# Editing a nanobody against a fungal cytochrome b5 domain

How can one binder satisfy both greasy aromatic rings and exposed polar backbone? That was the problem at a site on a cytochrome b5 heme-binding domain-containing protein from Fungi incertae sedis, where helices bearing tryptophan and phenylalanine lay beside loops rich in glycine and serine.

Target sequence: MSAAATKEYTAAELSKYDGSDPSLPIYVAIKGDVFDVSTKPDSYGKGAGYNCFAGKDASRALGMSSLKLEDCVADYSTLTEKELETLDQWHAFFSKRYSIIGKVVA

Starting nanobody (VHH): AVQLQASGGGFVQPGGSLRLSCAASGFTSRILLMGWFRQAPGKEREFVSYINSEGIMRYYEDSVKGRFTISRDNSKNTVYLQMNSLRAEDTATYYCAAILPGRPVTENWAGAYWGQGTQVTVSS

The two are predicted to dock like this:
């Protein structure tokens, strides 16, 4: 059952889960995996410090350690080797703490 | 009463090193981000670096990248800024700041708690 139950999210679909609608969960995508971060609204919810990642693929931003909205993009091909290590640390951190509930698709 | 105590400033020659410390006390919740800003006379306060509570997110203003290293000791609730290869243009008052969960991160960190500064002077 590796990927058989995996829900696919376009960028437009993912954007709904940015914490702006309190009836919806909060999602962050990292390296193509969609994480449910709804247990941490004080970090990722509307008005919170990491809300810039909510409803987005944050891969480049997390590798760069950036909180800038323009860096919240899936394409992390521009990251240095050290920045890729940082991105992998974030992916591992999220994987231990949050459920993966889907994948980002083009 | 929450406090951020910055220390470790001083006088140093160009090419020298200093290590700044920022100790946080009186906070009842986990600090989401801690960071450093600096202000030279006659200039606006500018961003230098920040670190998150896990120590994974470390970000640097371009002019200090590769020379400054931010680190954190959560057991002491203290953030450090190791400043190497110091230049005359690094001369400034250095301020530390903290952002708690549930607060926005604005460009100037207007919603942060701020400490008093520590002076760094780089001259021959």

All structures and binding outcomes here were predicted by computer, not measured. Residues are numbered sequentially along each chain, without an antibody numbering scheme. Each design was made from, and compared with, the best so far, called the reference. The first reference was the starting nanobody, which had no reliable pose on the target.

## Design 1: p.Ile56Ser

Serine replaced Ile56 in CDR2, the nanobody's second binding loop, whose contacts were still unknown. Predicted binding was weaker. Neither version could be placed reliably, so contacts offered no explanation.

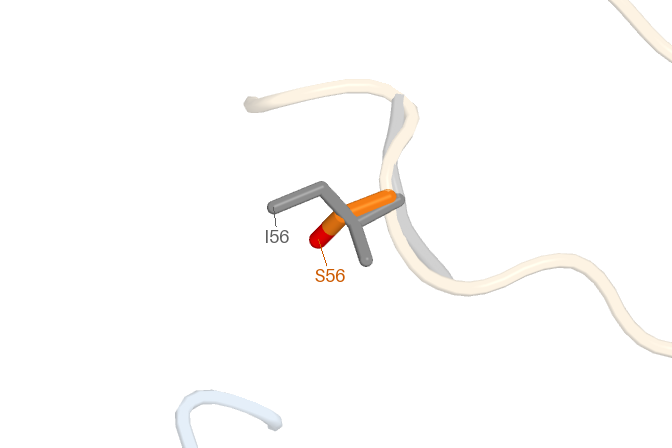
The p.Ile56Ser site, with the old binder laid onto the new pose: old side chains are gray, new ones orange and target residues blue, though none is near enough to appear here. In every panel, a dashed line is a polar contact in that particular model; the description keeps to bonds found in a majority of the models.

## Design 2: p.Pro104Gln

In CDR3, Pro104, also without known contacts, became glutamine. Predicted binding was stronger, and this design became the reference. A credible pose emerged, with Gln104 resting against target Gly47 and their backbones hydrogen-bonded. Proline restricts the backbone and lacks an amide hydrogen, so removing it may have allowed this pairing.

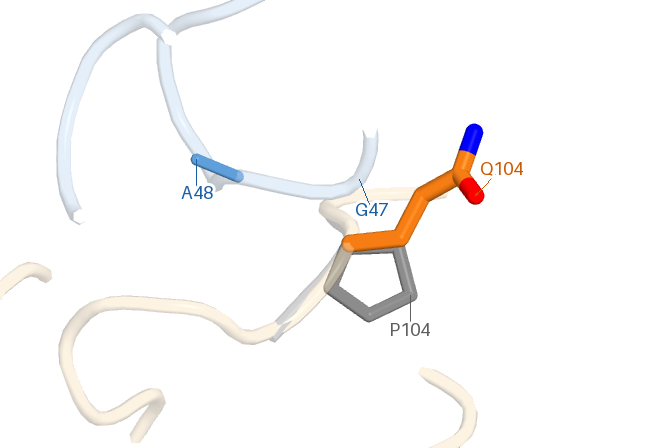
The p.Pro104Gln edit beside target Gly47 and Ala48.

## Design 3: p.Met57Tyr

Tyrosine replaced CDR2's Met57, which had nestled among target Tyr50, Phe53, Ser65, Leu67 and Trp90. Predicted binding was much weaker, and the pose became uncertain. A rigid ring probably could not follow the contours that flexible methionine filled.

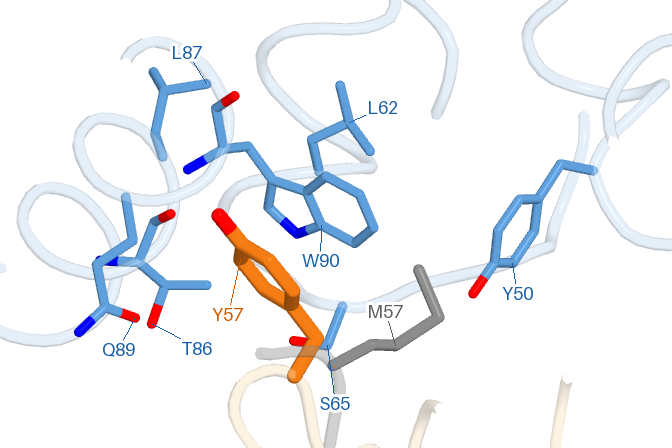
The p.Met57Tyr variant laid onto the reference pose, near target Tyr50, Ser65 and Trp90.

## Design 4: p.Asn52Ile

Asn52 in CDR2, a hydrogen-bond partner of target Tyr50, became isoleucine. The result was far weaker predicted binding, with no dependable pose. Isoleucine's side chain cannot form hydrogen bonds, which likely contributed.

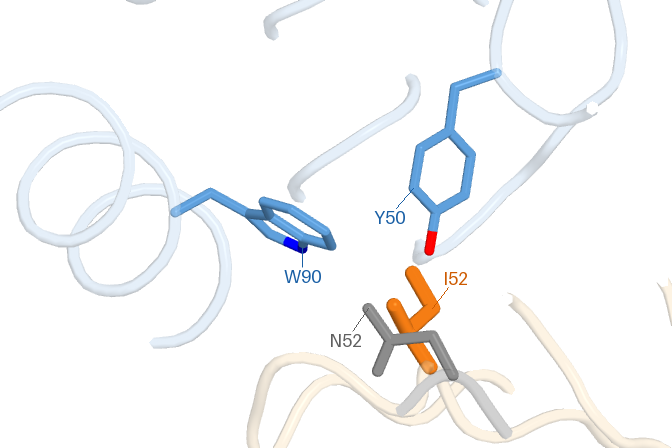
The p.Asn52Ile edit with target Tyr50 and Trp90.

## Design 5: p.Ile56Trp

The binder's Ile56, which in the reference lay against target Trp90 and Phe93, became tryptophan. Predicted binding weakened, and the new contacts could not be assigned. The double ring may have been too bulky beside this aromatic helix face.

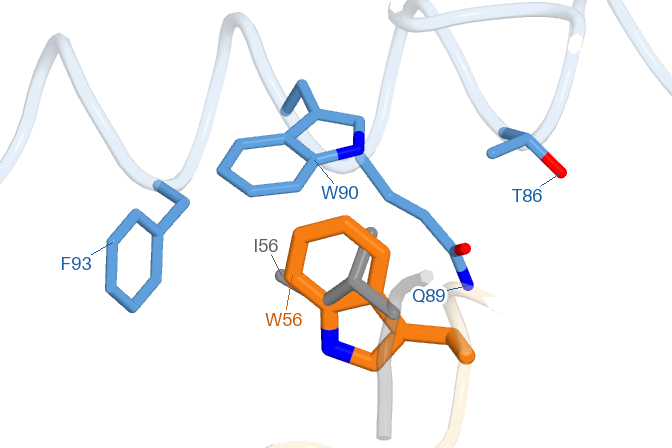
The p.Ile56Trp edit facing target Thr86, Gln89, Trp90 and Phe93.

## Design 6: p.Leu32Asn

Asparagine replaced Leu32 in CDR1, which had covered target Gly49 and Tyr50. This made predicted binding much weaker and left the pose unresolved. The two side chains are similar in size, so a polar amide was probably a poor substitute for hydrocarbon here.

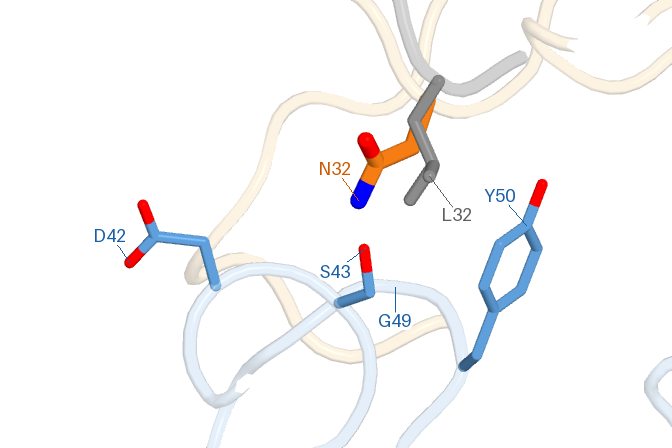
The p.Leu32Asn edit among target Asp42, Ser43, Gly49 and Tyr50.

## Design 7: p.Ile56Ala

The binder's Ile56, next to target Trp90 and Phe93, was shortened to alanine. Predicted binding was far weaker, without a trustworthy pose. A lone methyl group presumably offered those rings too little surface.

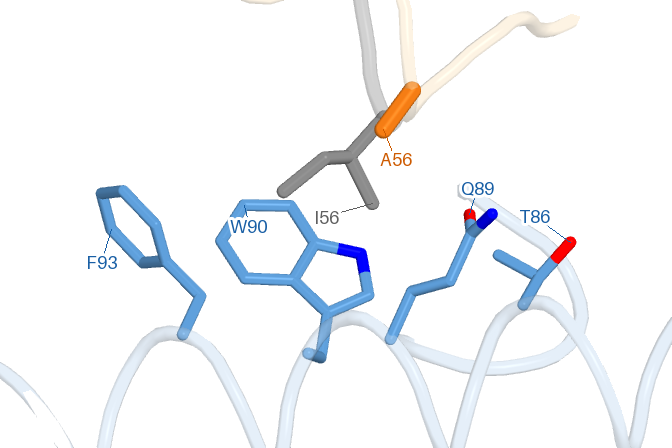
The p.Ile56Ala variant laid onto the reference pose, by target Trp90 and Phe93.

## Design 8: p.Leu33Val, p.Ile56Leu and p.Gln104Ala

Each binding loop received an edit. Leu33 in CDR1 had touched target Tyr50, Ile56 had met target Trp90 and Phe93, and Gln104 had paired with target Gly47. Together, the edits gave much weaker predicted binding and no clear pose. Reshaping several contacts may have loosened the fit, but no single edit could be blamed.

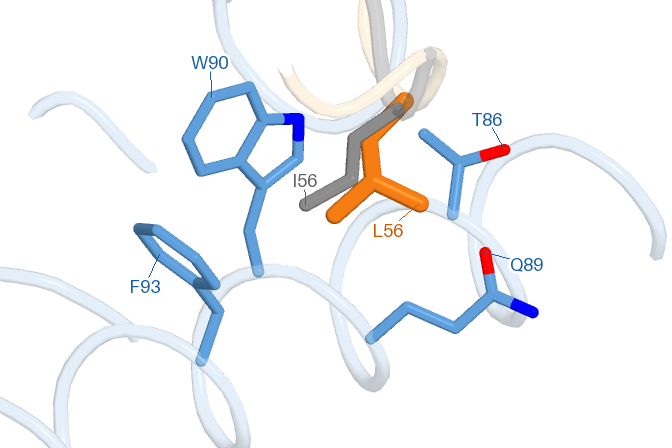
The p.Ile56Leu edit near target Trp90 and Phe93.

## Design 9: p.Leu32Val

Valine took the place of the binder's Leu32, over target Gly49 and Tyr50. Predicted binding weakened sharply, and the placement was uncertain. Valine is nonpolar but shorter, suggesting that this position needed reach as well as greasiness.

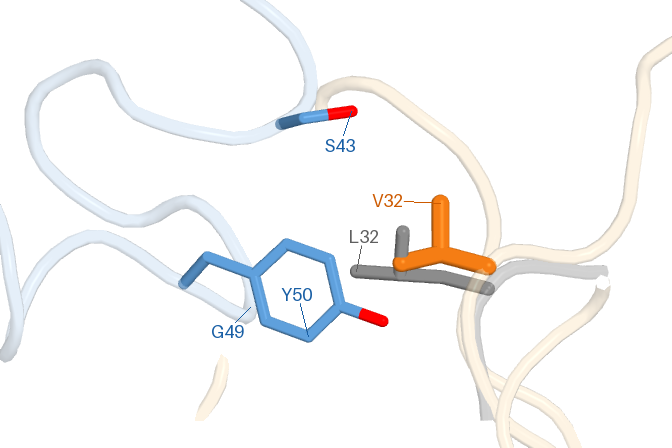
The p.Leu32Val edit with target Ser43, Gly49 and Tyr50.

## Design 10: p.Leu33Phe, p.Asn52Asp and p.Ile56Leu

Before these edits, the binder's Leu33 touched target Tyr50, Asn52 hydrogen-bonded to it, and Ile56 leaned on target Trp90 and Phe93. The combination was predicted to bind more weakly, with no settled pose. Extra bulk or a new negative charge near the tyrosine could have been responsible, though the effects were not separated.

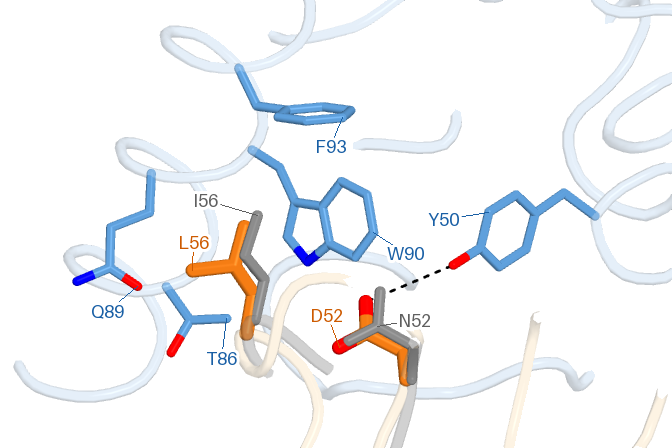
The p.Ile56Leu and p.Asn52Asp edits near target Tyr50, Trp90 and Phe93.

## Design 11: p.Leu33Trp

The binder's Leu33, a neighbour of target Tyr50, became tryptophan. Weaker predicted binding followed. No reliable pose showed where the ring went, but crowding was a plausible cause.

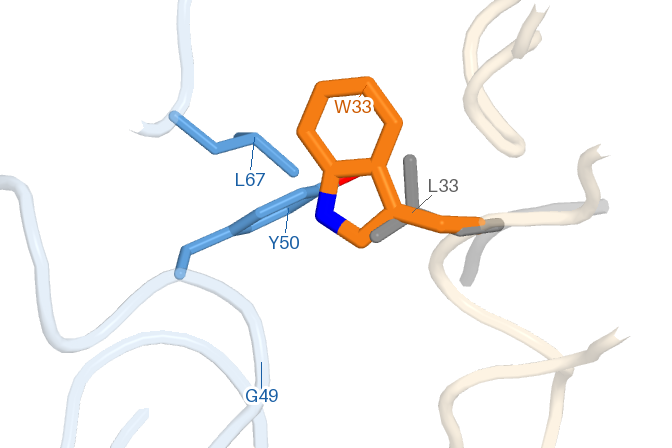
The p.Leu33Trp edit beside target Gly49, Tyr50 and Leu67.

## Design 12: p.Glu54Asp

Aspartate replaced CDR2's Glu54, which had lain against target Phe93. Predicted binding was much weaker, and the pose was in doubt. Because the charge was unchanged, glutamate's extra methylene probably mattered, perhaps for reaching the ring.

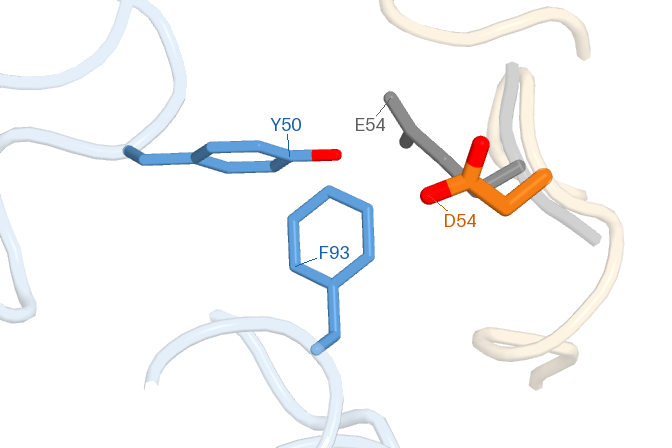
The p.Glu54Asp edit with target Tyr50 and Phe93.

## Design 13: p.Leu33Ile, p.Met57Leu and p.Gln104Arg

In the reference, Leu33 touched target Tyr50, Met57 sat in the cluster around target Phe53 and Trp90, and Gln104 bonded to target Gly47. Predicted binding came out weaker, with contacts unresolved. Branched leucine may have fitted methionine's space poorly, but the other edits could also have contributed.

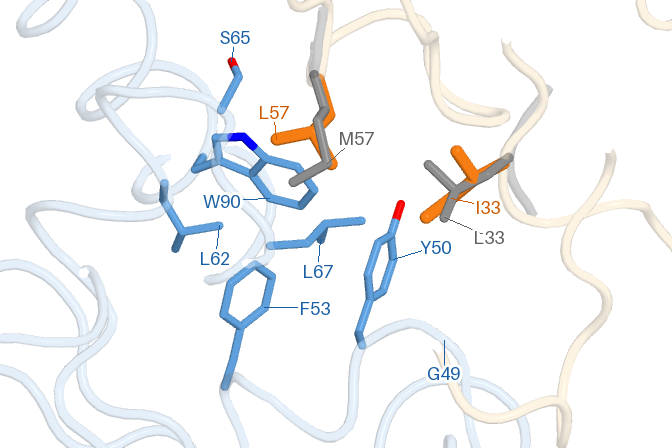
The p.Met57Leu and p.Leu33Ile edits among target Tyr50, Phe53, Leu67 and Trp90.

## Design 14: p.Asn52Phe

Phenylalanine replaced the binder's Asn52, which had hydrogen-bonded to target Tyr50. Binding was predicted to be far weaker, and no convincing pose remained. The ring likely added bulk while removing a useful polar group.

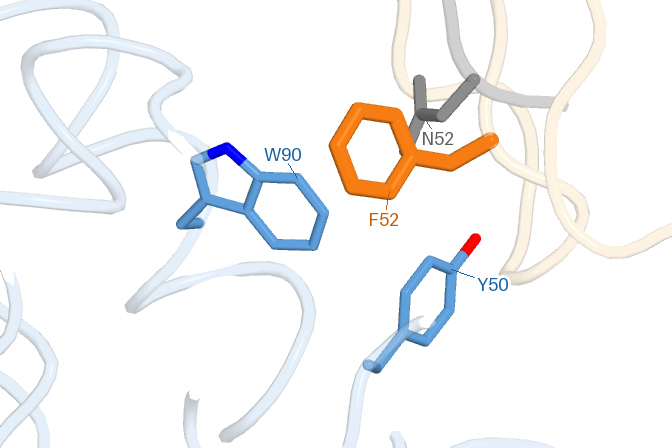
The p.Asn52Phe edit next to target Tyr50 and Trp90.

## Design 15: p.Asn52Trp

The same Asn52, partner to target Tyr50, became tryptophan. Predicted binding was again much weaker, with an uncertain pose. Tryptophan can donate a hydrogen bond, but from a very different geometry, so the position seemed to favor a compact polar side chain.

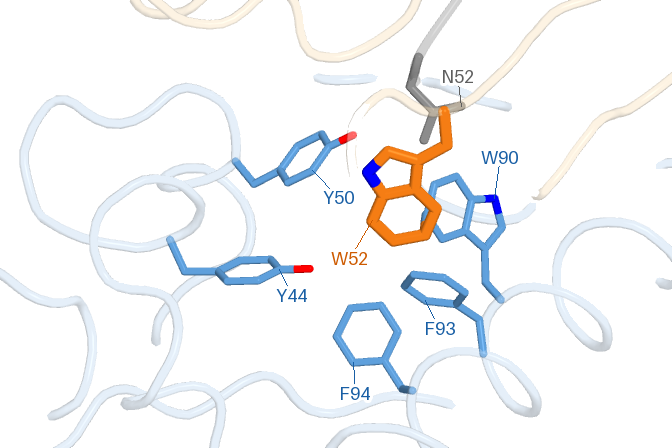
The p.Asn52Trp edit amid target Tyr44, Tyr50, Trp90, Phe93 and Phe94.

## Design 16: p.Ile56Leu, p.Arg58Lys and p.Pro101Thr

In CDR2, Ile56 had contacted target Trp90 and Phe93, while the backbone of Arg58 hydrogen-bonded to target Ser65. In CDR3, Pro101 had rested against target Asp42. Predicted binding was much stronger, and all three edits passed into the new reference.

Leu56, Lys58 and Thr101 kept their predecessors' contacts, while the binder's Leu33 lost touch with target Tyr50. The contacts therefore did not explain the gain. Removing proline might have relaxed CDR3, but that edit was not tested alone.

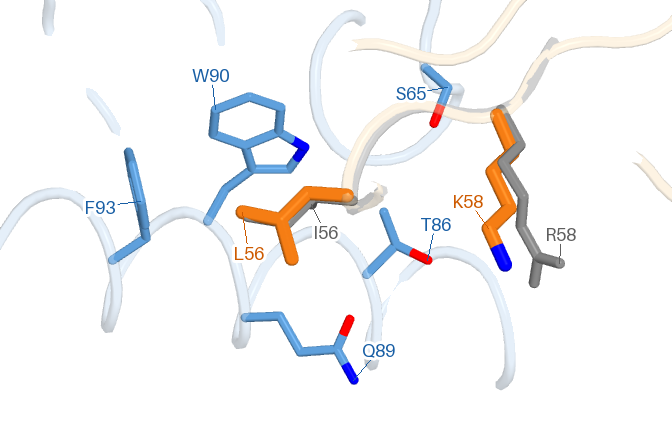
The p.Ile56Leu and p.Arg58Lys edits with target Ser65, Trp90 and Phe93.

## Design 17: p.Leu56Ile

The binder's Leu56, against target Trp90 and Phe93, returned to isoleucine. Predicted binding grew stronger, making this the reference. Ile56 met the same rings, so its branching may simply have fitted them better. This also implied that the preceding gain came from p.Arg58Lys, p.Pro101Thr or both.

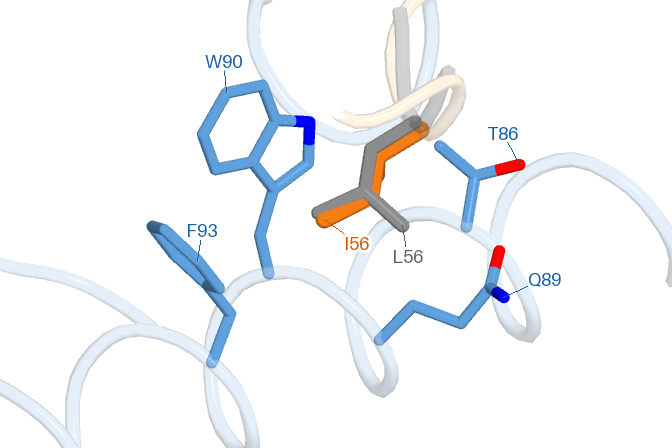
The p.Leu56Ile edit facing target Trp90 and Phe93.

## Design 18: p.Gly102His, p.Arg103Tyr and p.Val105Leu

These edits all fell in CDR3. Gly102 and Arg103 had made backbone-to-backbone hydrogen bonds with target Asp42 and Gly49, respectively, and Val105 had touched target Gly49 and Leu67. Predicted binding was far weaker, with no secure pose. Replacing glycine or adding bulk may have distorted the loop, though the individual effects stayed unknown.

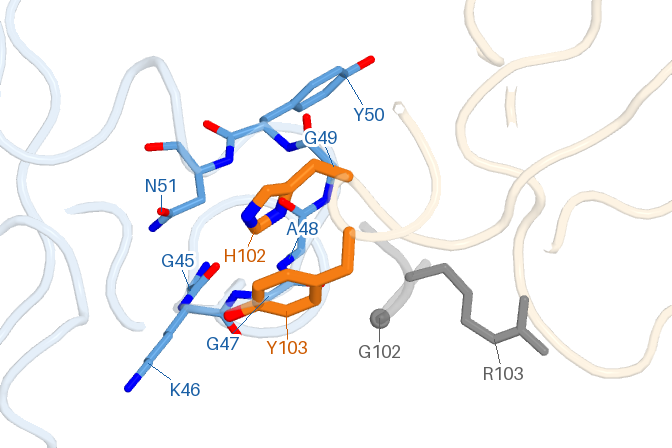
The p.Gly102His and p.Arg103Tyr edits, laid onto the reference pose, along target Gly45 to Asn51.

## Design 19: p.Leu32Phe, p.Met57Leu and p.Gln104His

The binder's Leu32 had covered target Gly49 and Tyr50, Met57 had occupied the cluster around target Phe53 and Trp90, and Gln104 had paired with the backbone of target Gly47. Much weaker predicted binding resulted, and the pose was unreliable. Altering two neighbours of target Tyr50 may have spoiled the packing, although His104 could not be ruled out.

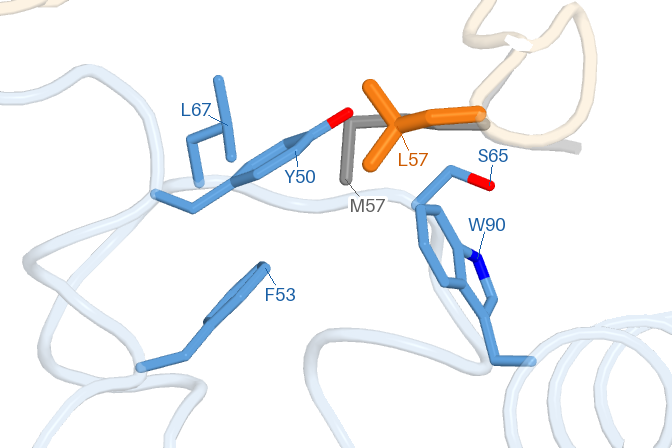
The p.Met57Leu edit among target Tyr50, Phe53, Ser65, Leu67 and Trp90.

## The final design: p.Arg58Lys, p.Pro101Thr and p.Pro104Gln

Design 17 was the best overall, with a confidently modelled interface and much stronger predicted binding than the start.

Final sequence: AVQLQASGGGFVQPGGSLRLSCAASGFTSRILLMGWFRQAPGKEREFVSYINSEGIMKYYEDSVKGRFTISRDNSKNTVYLQMNSLRAEDTATYYCAAILTGRQVTENWAGAYWGQGTQVTVSS

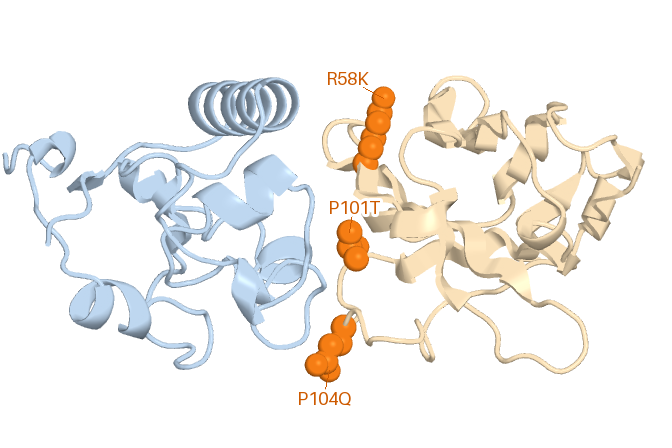
The whole final complex, with the target pale blue, the binder pale orange and side chains that differ from the start as orange spheres.

## What this target wants from a binder

The predictions favored medium-sized nonpolar side chains against the target's rings: leucine at binder position 32, isoleucine at 56 and flexible methionine at 57. Beside them, they favored compact Asn52 for hydrogen bonding to target Tyr50, and the length of Glu54 against target Phe93.

Along the target's Asp42, Gly47 and Gly49, the favored CDR3 paired backbone with backbone through residues 102 to 104, with glutamine preferred to proline at 104. Lys58 and Thr101 were supported only as a pair. The binder's Arg30 also bonded to target Ser43, and its own Tyr50 and Tyr59 engaged the target loop from Ser65 to Leu67, but these positions were never varied.

The predictions disfavored large rings at binder positions 33, 52, 56 and 57, shorter side chains at 32, 54 and 56, and polar replacements at 32 and 56. Even losing one methylene could weaken predicted binding greatly, so shape appeared to matter alongside chemical class.